Engineer: The starting design is a 63-residue minibinder against a bacterial dienelactone hydrolase domain-containing protein.

Target: MNLVLITDIFGITSGLLEISKQLNAQIIDPYAGVEMHFNDEASAYAYFSENIGLDCYLEILSAKFESLNSATIAIGFSIGASVLWRYAAADTDGKLQRGYCFYGSQIRNYLQLVPNFPLQLILPKFEQHFSVAQLADDLAECKNLTIVKTGSLHGFMNRCSVNYDRQACQKQLQQLQAKYC

Starting design: SRKRRKRRKKRELLMMLMEKLIKKIVKGGKKGSKRNRAELKRFVKKYIKLEEEDEEEEEEDDD

The predicted pose of the binder on its target:
Amino acid sequence: MNLVLITDIFGITSGLLEISKQLNAQIIDPYAGVEMHFNDEASAYAYFSENIGLDCYLEILSAKFESLNSATIAIGFSIGASVLWRYAAADTDGKLQRGYCFYGSQIRNYLQLVPNFPLQLILPKFEQHFSVAQLADDLAECKNLTIVKTGSLHGFMNRCSVNYDRQACQKQLQQLQAKYC
Amino acid sequence: SRKRRKRRKKRELLMMLMEKLIKKIVKGGKKGSKRNRAELKRFVKKYIKLEEEDEEEEEEDDD
Repeated sequence: MNLVLITDIFGITSGLLEISKQLNAQIIDPYAGVEMHFNDEASAYAYFSENIGLDCYLEILSAKFESLNSATIAIGFSIGASVLWRYAAADTDGKLQRGYCFYGSQIRNYLQLVPNFPLQLILPKFEQHFSVAQLADDLAECKNLTIVKTGSLHGFMNRCSVNYDRQACQKQLQQLQAKYC
Repeated sequence: SRKRRKRRKKRELLMMLMEKLIKKIVKGGKKGSKRNRAELKRFVKKYIKLEEEDEEEEEEDDD
């Protein structure tokens, strides 16, 4: 099975490269494969918003997915989960077998979309700017969607995040490995 | 179709230009960054328009 990781605003990091190795997964990032080494989330967010943007990242993702040659599992984190959500509603290719959207907070701005392939939405315990419970309720009847609530915080899969949780991260990765590797 | 293949080639070329431009932005200095960001936004809009044109022509061809 071909596995693809879709980065958050930090892009390619040493932690993500270890996950890529663990899952034997490819990486899609918004910075043309360049490691940015952002010092914190605020700096990464400002850079991404000013220089790249969500629409640009979505089109990068779309082009990469159009070139896929085999059945694929897509795994997105934060802004990467949000572009995966948006792509899934427009996908007609049939190569994507399932998607995993980890803490995609921007999904709340696209609630009208319905994924064309099975998608699992992994929600954090809470978000600072909106109700996670309300998001889950708003999407409860969405077709092709499975919602998984966690006790973890936004960014728990990213070593660069203040909310990184090594044990919770490894539990998620081990589940993905057992299913697809 | 022949029309869709031509637009796919245009989109592929445009994405290659976008990736080169992104690399230039992330490695470049302050002065070149503003002009390059504006050009990237123009390329993204053009890319989206090409996608929309393919969708419109599919609907026409099906009729």

How does it sit?

Analyst: Two binder helices lie against the target. Helix 1 runs from the target's Glu66 and Lys64 to a loop carrying Tyr31, Ala32, Val34 and Met36. Helix 2 follows the target's helical surface past Glu50, Asn51, Cys56 and Glu59. All structures and binding effects here are computed predictions, not measurements.

Engineer: The first trial changes the binder by Ile22Met, Lys23Gln, Val44Leu and Ile48Val. On the target, Ile22 touches Tyr31, Ala32 and Ile52, Lys23 meets Ala32 and Val34, Val44 meets Cys56, and Ile48 meets Glu59. How would you characterise the impact on the bound state?

Analyst: It is predicted to be greatly destabilised, with no reliable placement for the binder. Reshaping both helices may spoil the fit, but no single change can be blamed.

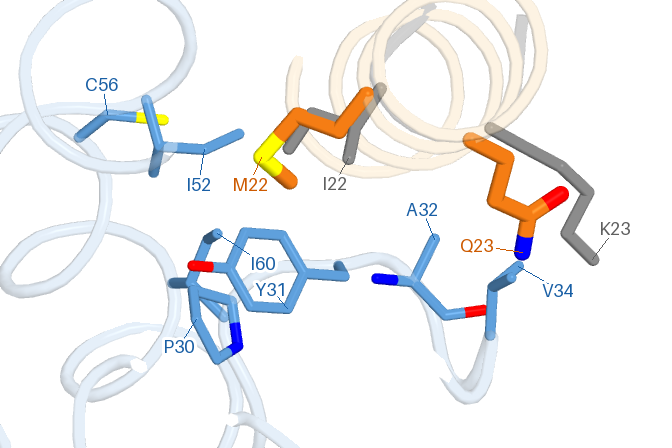
Ile22Met and Lys23Gln overlaid on the earlier pose near target Tyr31, Ala32, Val34 and Ile52, with old side chains gray, new ones orange and target residues blue. Dashes in these pictures mark polar contacts in a single prediction; only those that persist from model to model count as bonds in the text.

Engineer: Binder Ile25 in helix 1 rests against target Asn51. Does Ile25Arg improve or worsen binding?

Analyst: It worsens predicted binding sharply, and the pose becomes uncertain. A long, charged side chain probably cannot replace isoleucine's compact packing there.

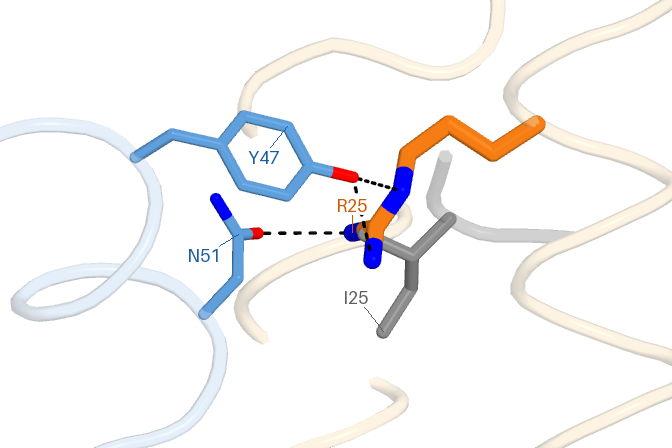
Ile25Arg beside target Tyr47 and Asn51.

Engineer: Take Ile22Phe, Arg37Asn, Leu40Ile and Tyr47His together. Ile22 sits against the target's loop and Ile52. In helix 2, Arg37 touches target Asn51 and pairs with Glu50, Leu40 touches Cys56, and the binder's Tyr47 touches Glu59. Is this a weaker binder?

Analyst: Yes, far weaker in prediction, with no dependable pose. Phenylalanine could crowd its site and asparagine cannot keep the salt bridge, though neither is tested alone.

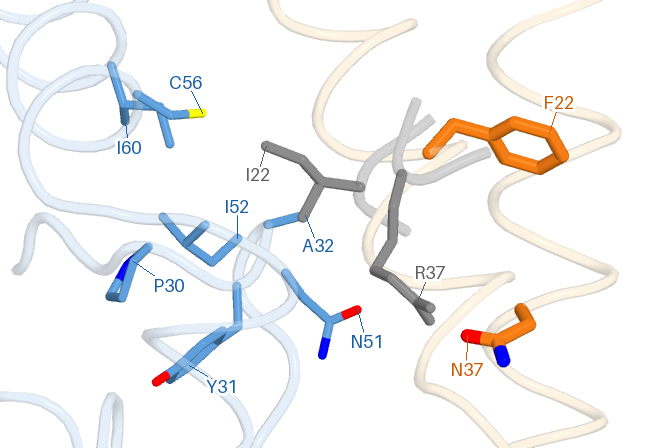
Ile22Phe and Arg37Asn with target Tyr31, Ala32, Asn51 and Ile52.

Engineer: Binder Glu19 in helix 1 forms a salt bridge with target Lys64. What does Glu19Leu do to the bound state?

Analyst: It strongly destabilises the modelled complex, leaving the binder's position unclear. Leucine offers lysine neither charge nor a hydrogen bond, which plausibly explains the loss.

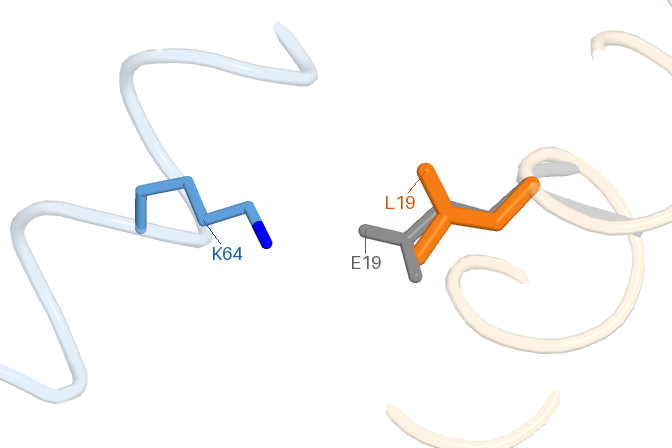
Glu19Leu overlaid on the earlier pose beside target Lys64.

Engineer: Binder Leu40 lies against target Cys56. Is Leu40Tyr better or worse for binding?

Analyst: Much worse, the prediction says, and no convincing pose emerges. The aromatic ring and its hydroxyl may be too bulky for the space leucine fills.

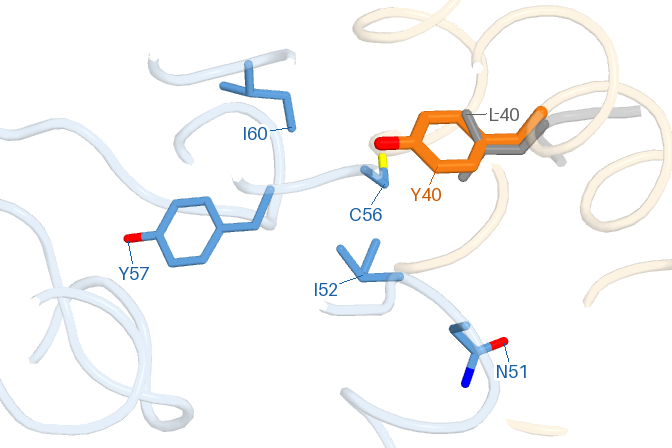
Leu40Tyr overlaid on the earlier pose near target Ile52, Cys56, Tyr57 and Ile60.

Engineer: Binder Glu51 in helix 2 lies close to target Glu59 and Glu66, which share its charge. Does Glu51Arg weaken binding?

Analyst: Not weaker; predicted to be stronger, in fact. Arg51 forms a salt bridge with target Glu59, so repulsion has probably become attraction. This variant becomes the parent sequence, the one further changes are made from and compared with.

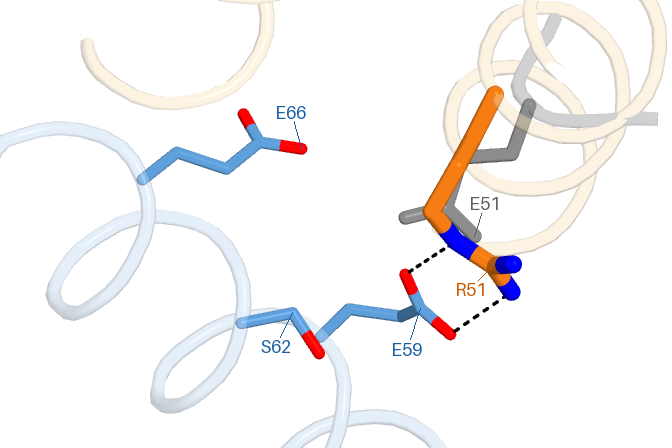
Glu51Arg with target Glu59, Ser62 and Glu66.

Engineer: In this parent, binder Lys23 touches target Ala32. How does Lys23Arg affect the bound state?

Analyst: It is essentially unaltered in the prediction. Arginine keeps the same contact, presumably because both residues offer a long aliphatic stem. The parent keeps lysine.

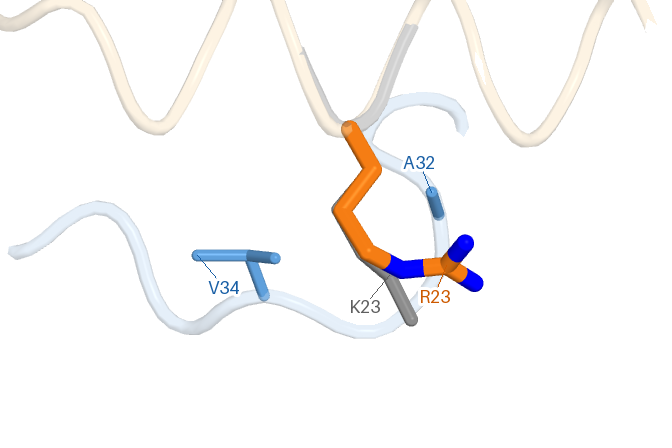
Lys23Arg near target Ala32 and Val34.

Engineer: Binder Val44 sits against target Cys56. Can you tell me whether Val44Ala improves or worsens binding?

Analyst: It worsens computed binding greatly. Ala44 makes no consistent contact with the target, which suggests that a lone methyl group falls short of the surface valine reaches.

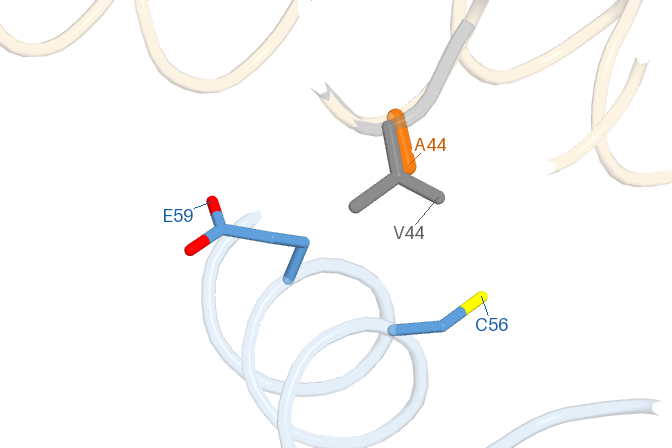
Val44Ala near target Cys56 and Glu59.

Engineer: Binder Arg8, early in helix 1, has a salt bridge to target Glu66 in the parent. Does Arg8Lys make a weaker binder?

Analyst: Not weaker, just about equivalent in prediction. Lys8 has no persistent target contact, so that bridge seems dispensable, perhaps because binder Arg11 also pairs with Glu66. The parent stays as it is.

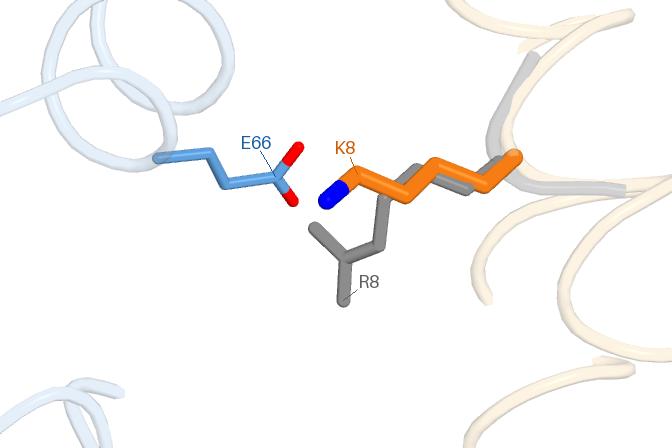
Arg8Lys beside target Glu66.

Engineer: Binder Val26 in helix 1 nestles against target Tyr31, Val34, Met36 and Tyr47. What is the impact of Val26Ile on the bound state?

Analyst: Its predicted stability is about the same. Ile26 keeps the loop contacts but loses target Tyr47. Either branched hydrophobic residue seems to suit this nonpolar patch, and valine stays in the parent.

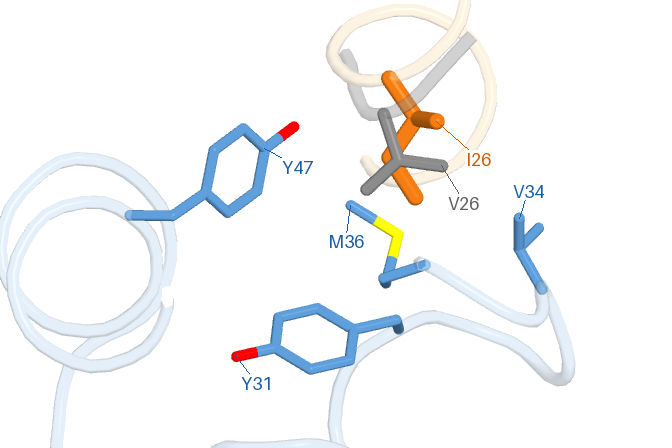
Val26Ile with target Tyr31, Val34, Met36 and Tyr47.

Engineer: Now Met15Ile, Ile25Met, Val26Met and Arg37Leu. Met15 in helix 1 covers target Glu59, Ile60 and Ala63. Ile25 touches target Asn51, Val26 that nonpolar patch, and Arg37 both Glu50 and Asn51. Does binding improve or worsen?

Analyst: It is expected to worsen severely, and the binder cannot be placed reliably. Exchanging flexible and branched side chains may disturb packing along helix 1, while leucine removes a charge near target Glu50. These effects cannot be separated.

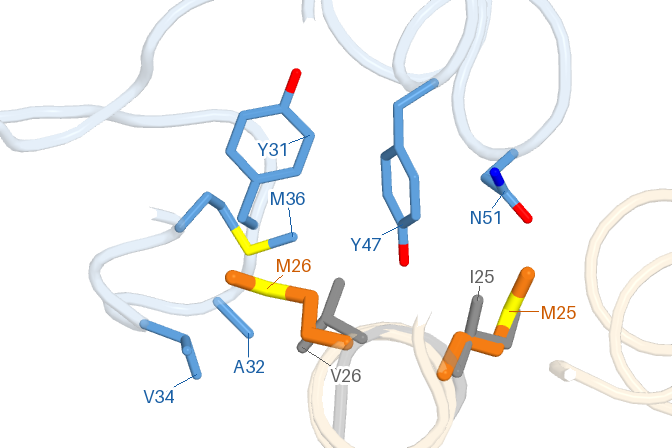
Val26Met and Ile25Met overlaid on the earlier pose near target Tyr31, Val34, Met36, Tyr47 and Asn51.

Engineer: In helix 2, consider Ser33Gly, Arg37Phe, Val44Ile and Arg51Glu. Ser33 has no regular target contact. Arg37 meets target Glu50 and Asn51, Val44 meets Cys56, and Arg51 pairs with Glu59. Is the result a weaker binder?

Analyst: Yes, predicted to be much weaker, without a trustworthy pose. Glu51 undoes the earlier gain, but the other changes may contribute too. Glycine, for instance, tends to loosen helices.

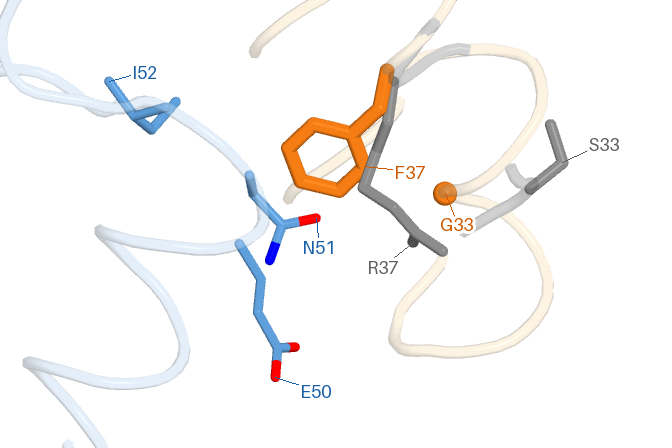
Arg37Phe and Ser33Gly overlaid on the earlier pose near target Glu50, Asn51 and Ile52.

Engineer: In helix 1, take Arg8Lys, Arg11Lys, Glu19Gln and Ile22Lys. Both arginines pair with target Glu66, Glu19 pairs with Lys64, and Ile22 touches Tyr31, Ala32 and Ile52. How does the bound state respond?

Analyst: It is heavily destabilised in the prediction, and the pose is unresolved. Arg8Lys is neutral alone, so suspicion falls on the others, particularly putting a charge into the hydrophobic contact at 22 and removing one at 19.

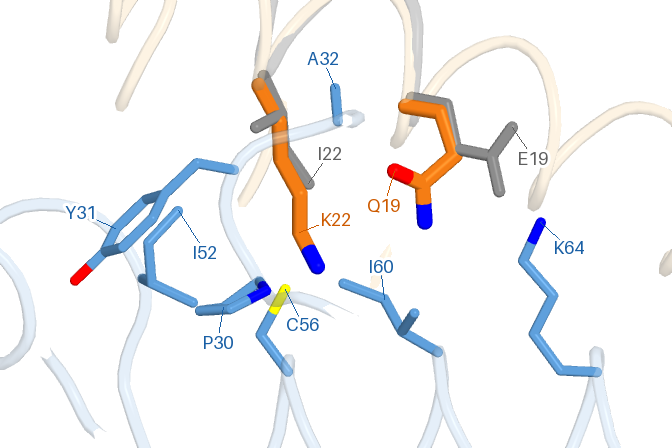
Ile22Lys and Glu19Gln overlaid on the earlier pose near target Tyr31, Ala32, Ile52 and Lys64.

Engineer: What about Arg8Met, Met18Val, Leu40Phe and Tyr47Leu? Arg8 pairs with target Glu66, Met18 in helix 1 only grazes Cys56, Leu40 rests on Cys56, and binder Tyr47 rests on Glu59. Better or worse binding?

Analyst: Far worse, as modelled. Met8 and Val18 make no lasting target contact. Phe40 touches target Ile52 and Cys56, and Leu47 still meets Glu59. Binder Arg37 trades its packing on target Asn51 for a hydrogen bond, while Met15 loses target Glu59 and Val26 loses Tyr31. The larger ring might push the helices out of place, though it isn't isolated here.

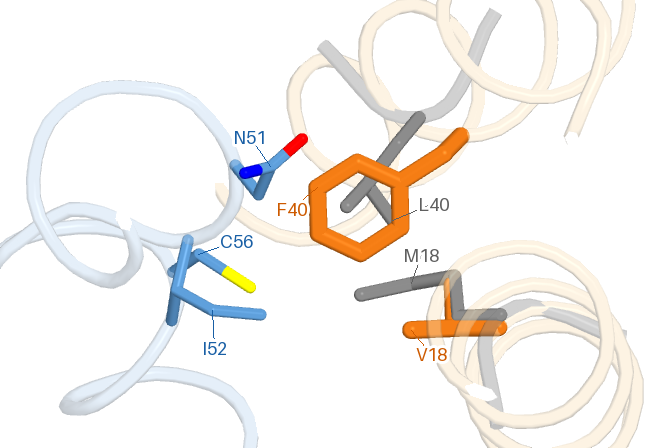
Leu40Phe and Met18Val with target Asn51, Ile52 and Cys56.

Engineer: Another trial combines Ile22Val, Lys23Asn, Tyr47Gln and Arg51Leu. Ile22 touches target Tyr31, Ala32 and Ile52, Lys23 touches Ala32, and binder Tyr47 and Arg51 both engage Glu59. Do these weaken binding?

Analyst: Yes, substantially in the prediction, with no credible pose. Every replacement is smaller and leucine cannot form the salt bridge, so several losses may add up.

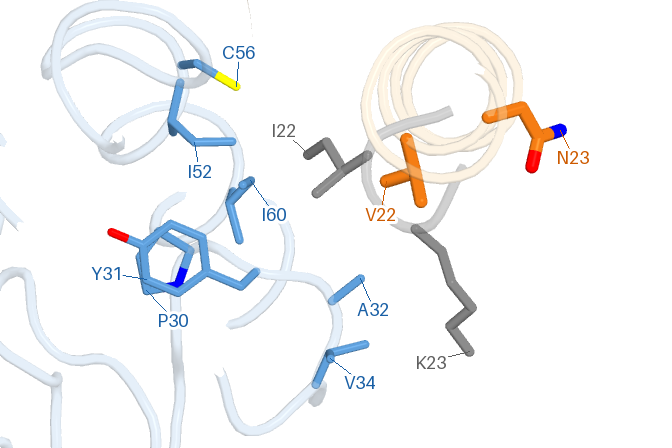
Ile22Val and Lys23Asn overlaid on the earlier pose near target Tyr31, Ala32, Val34 and Ile52.

Engineer: Consider Lys27Glu, Arg35Gln, Val44Leu and Arg51Asp. Lys27 in helix 1 brushes target Val34, and Arg35 in helix 2 has no stable contact. Val44 touches target Cys56 and Arg51 pairs with Glu59. How would you characterise the bound state?

Analyst: Greatly destabilised, by prediction. The binder shifts and none of the new residues holds a target contact. Binder Lys23 also loses target Ala32, and Leu40 loses Cys56. Returning an acid to the neighbourhood of target Glu59 is one plausible contributor.

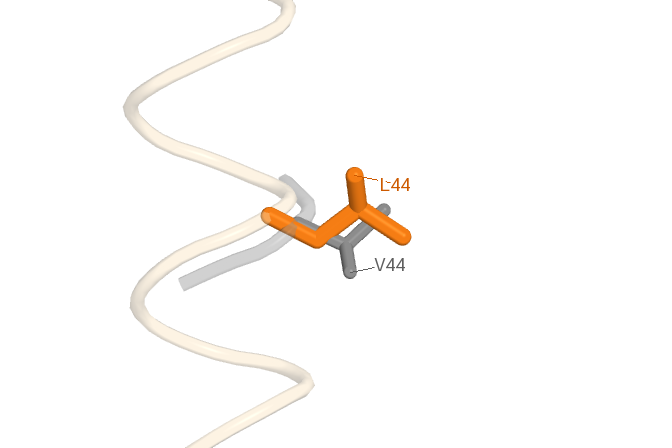
Val44Leu with the old binder overlaid on the new pose, where no target residue is near enough to draw.

Engineer: Next are Arg8Phe, Glu19Asp, Tyr47Met and Arg51Lys. Arg8, Glu19 and Arg51 form salt bridges with target Glu66, Lys64 and Glu59 respectively, and binder Tyr47 lies against Glu59. Does this improve or worsen binding?

Analyst: Predicted binding worsens greatly, and no pose is well supported. Asp19 and Lys51 keep their charges but have less reach, which might matter. So might losing the tyrosine ring or exposing a phenylalanine.

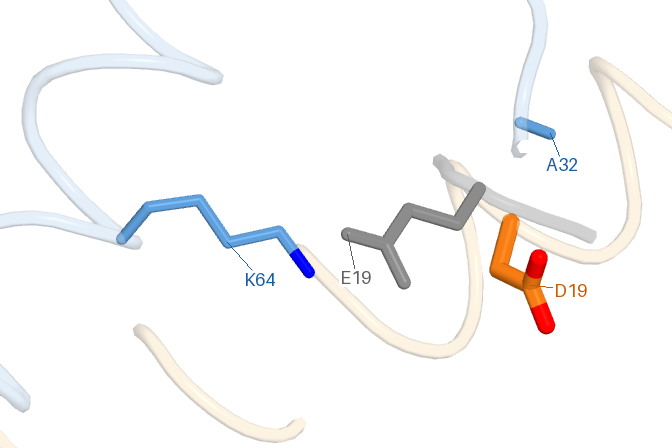
Glu19Asp overlaid on the earlier pose near target Ala32 and Lys64.

Engineer: Take Arg8Lys, Val26Ile, Ile48Ala and Glu52Gln. Arg8 pairs with target Glu66, and Val26 touches target Tyr31, Val34, Met36 and Tyr47. In helix 2, Ile48 touches target Glu59 and Glu52 has no consistent contact. Is this a weaker binder?

Analyst: No, it is predicted to be stronger, and all four changes are kept. Lys8 just skims target Glu66, Ile26 holds the loop without target Tyr47, Ala48 still meets Glu59, and Gln52 stays free. Binder Val44 gains a contact with target Asp55. The first two changes are neutral alone, so perhaps alanine lets helix 2 settle closer, or glutamine eases repulsion from the acidic surface. Neither is tested separately.

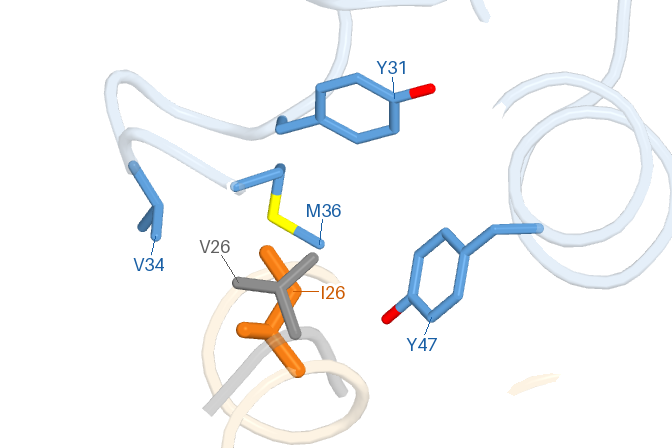
Val26Ile beside target Tyr31, Val34, Met36 and Tyr47.

Engineer: Which design is best overall?

Analyst: That one. It carries Arg8Lys, Val26Ile, Ile48Ala, Glu51Arg and Glu52Gln, has a confidently modelled interface, and is predicted to bind better than the start.

Final design: SRKRRKRKKKRELLMMLMEKLIKKIIKGGKKGSKRNRAELKRFVKKYAKLRQEDEEEEEEDDD

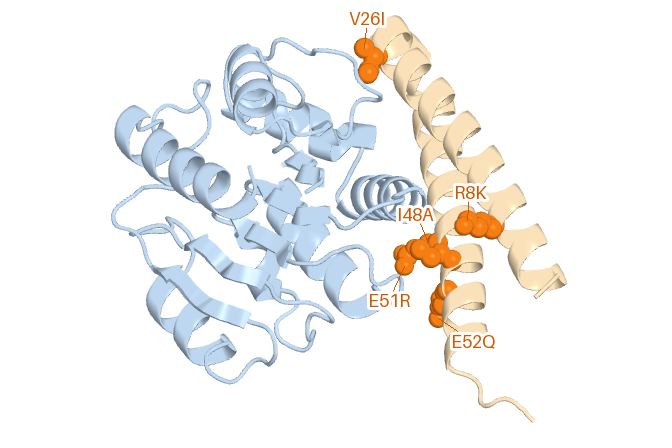
The whole final complex, with the target pale blue, the binder pale orange and side chains that differ from the start as orange spheres.

Engineer: What does this target want from a binder?

Analyst: The predictions favor compact hydrophobic packing flanked by complementary charges. On helix 1, that means Ile25 against target Asn51 and valine or isoleucine at 26 against the loop. On helix 2, it means Leu40 and Val44 over target Cys56, with Arg51 facing Glu59. Glu19 is worth keeping, although its early bridge to target Lys64 is not among the final design's main contacts.

Binder Arg11, Met15, Ile22, Arg37 and Tyr47 also carry the modelled interface, but they change only in groups, so their individual needs are less certain. Positions 8 and 23 accept lysine or arginine, and alanine fits at 48 in the final combination.

The predictions argue against an acid at binder position 51, leucine at 19, arginine at 25, an aromatic ring at 40 and shrinking 44 to alanine.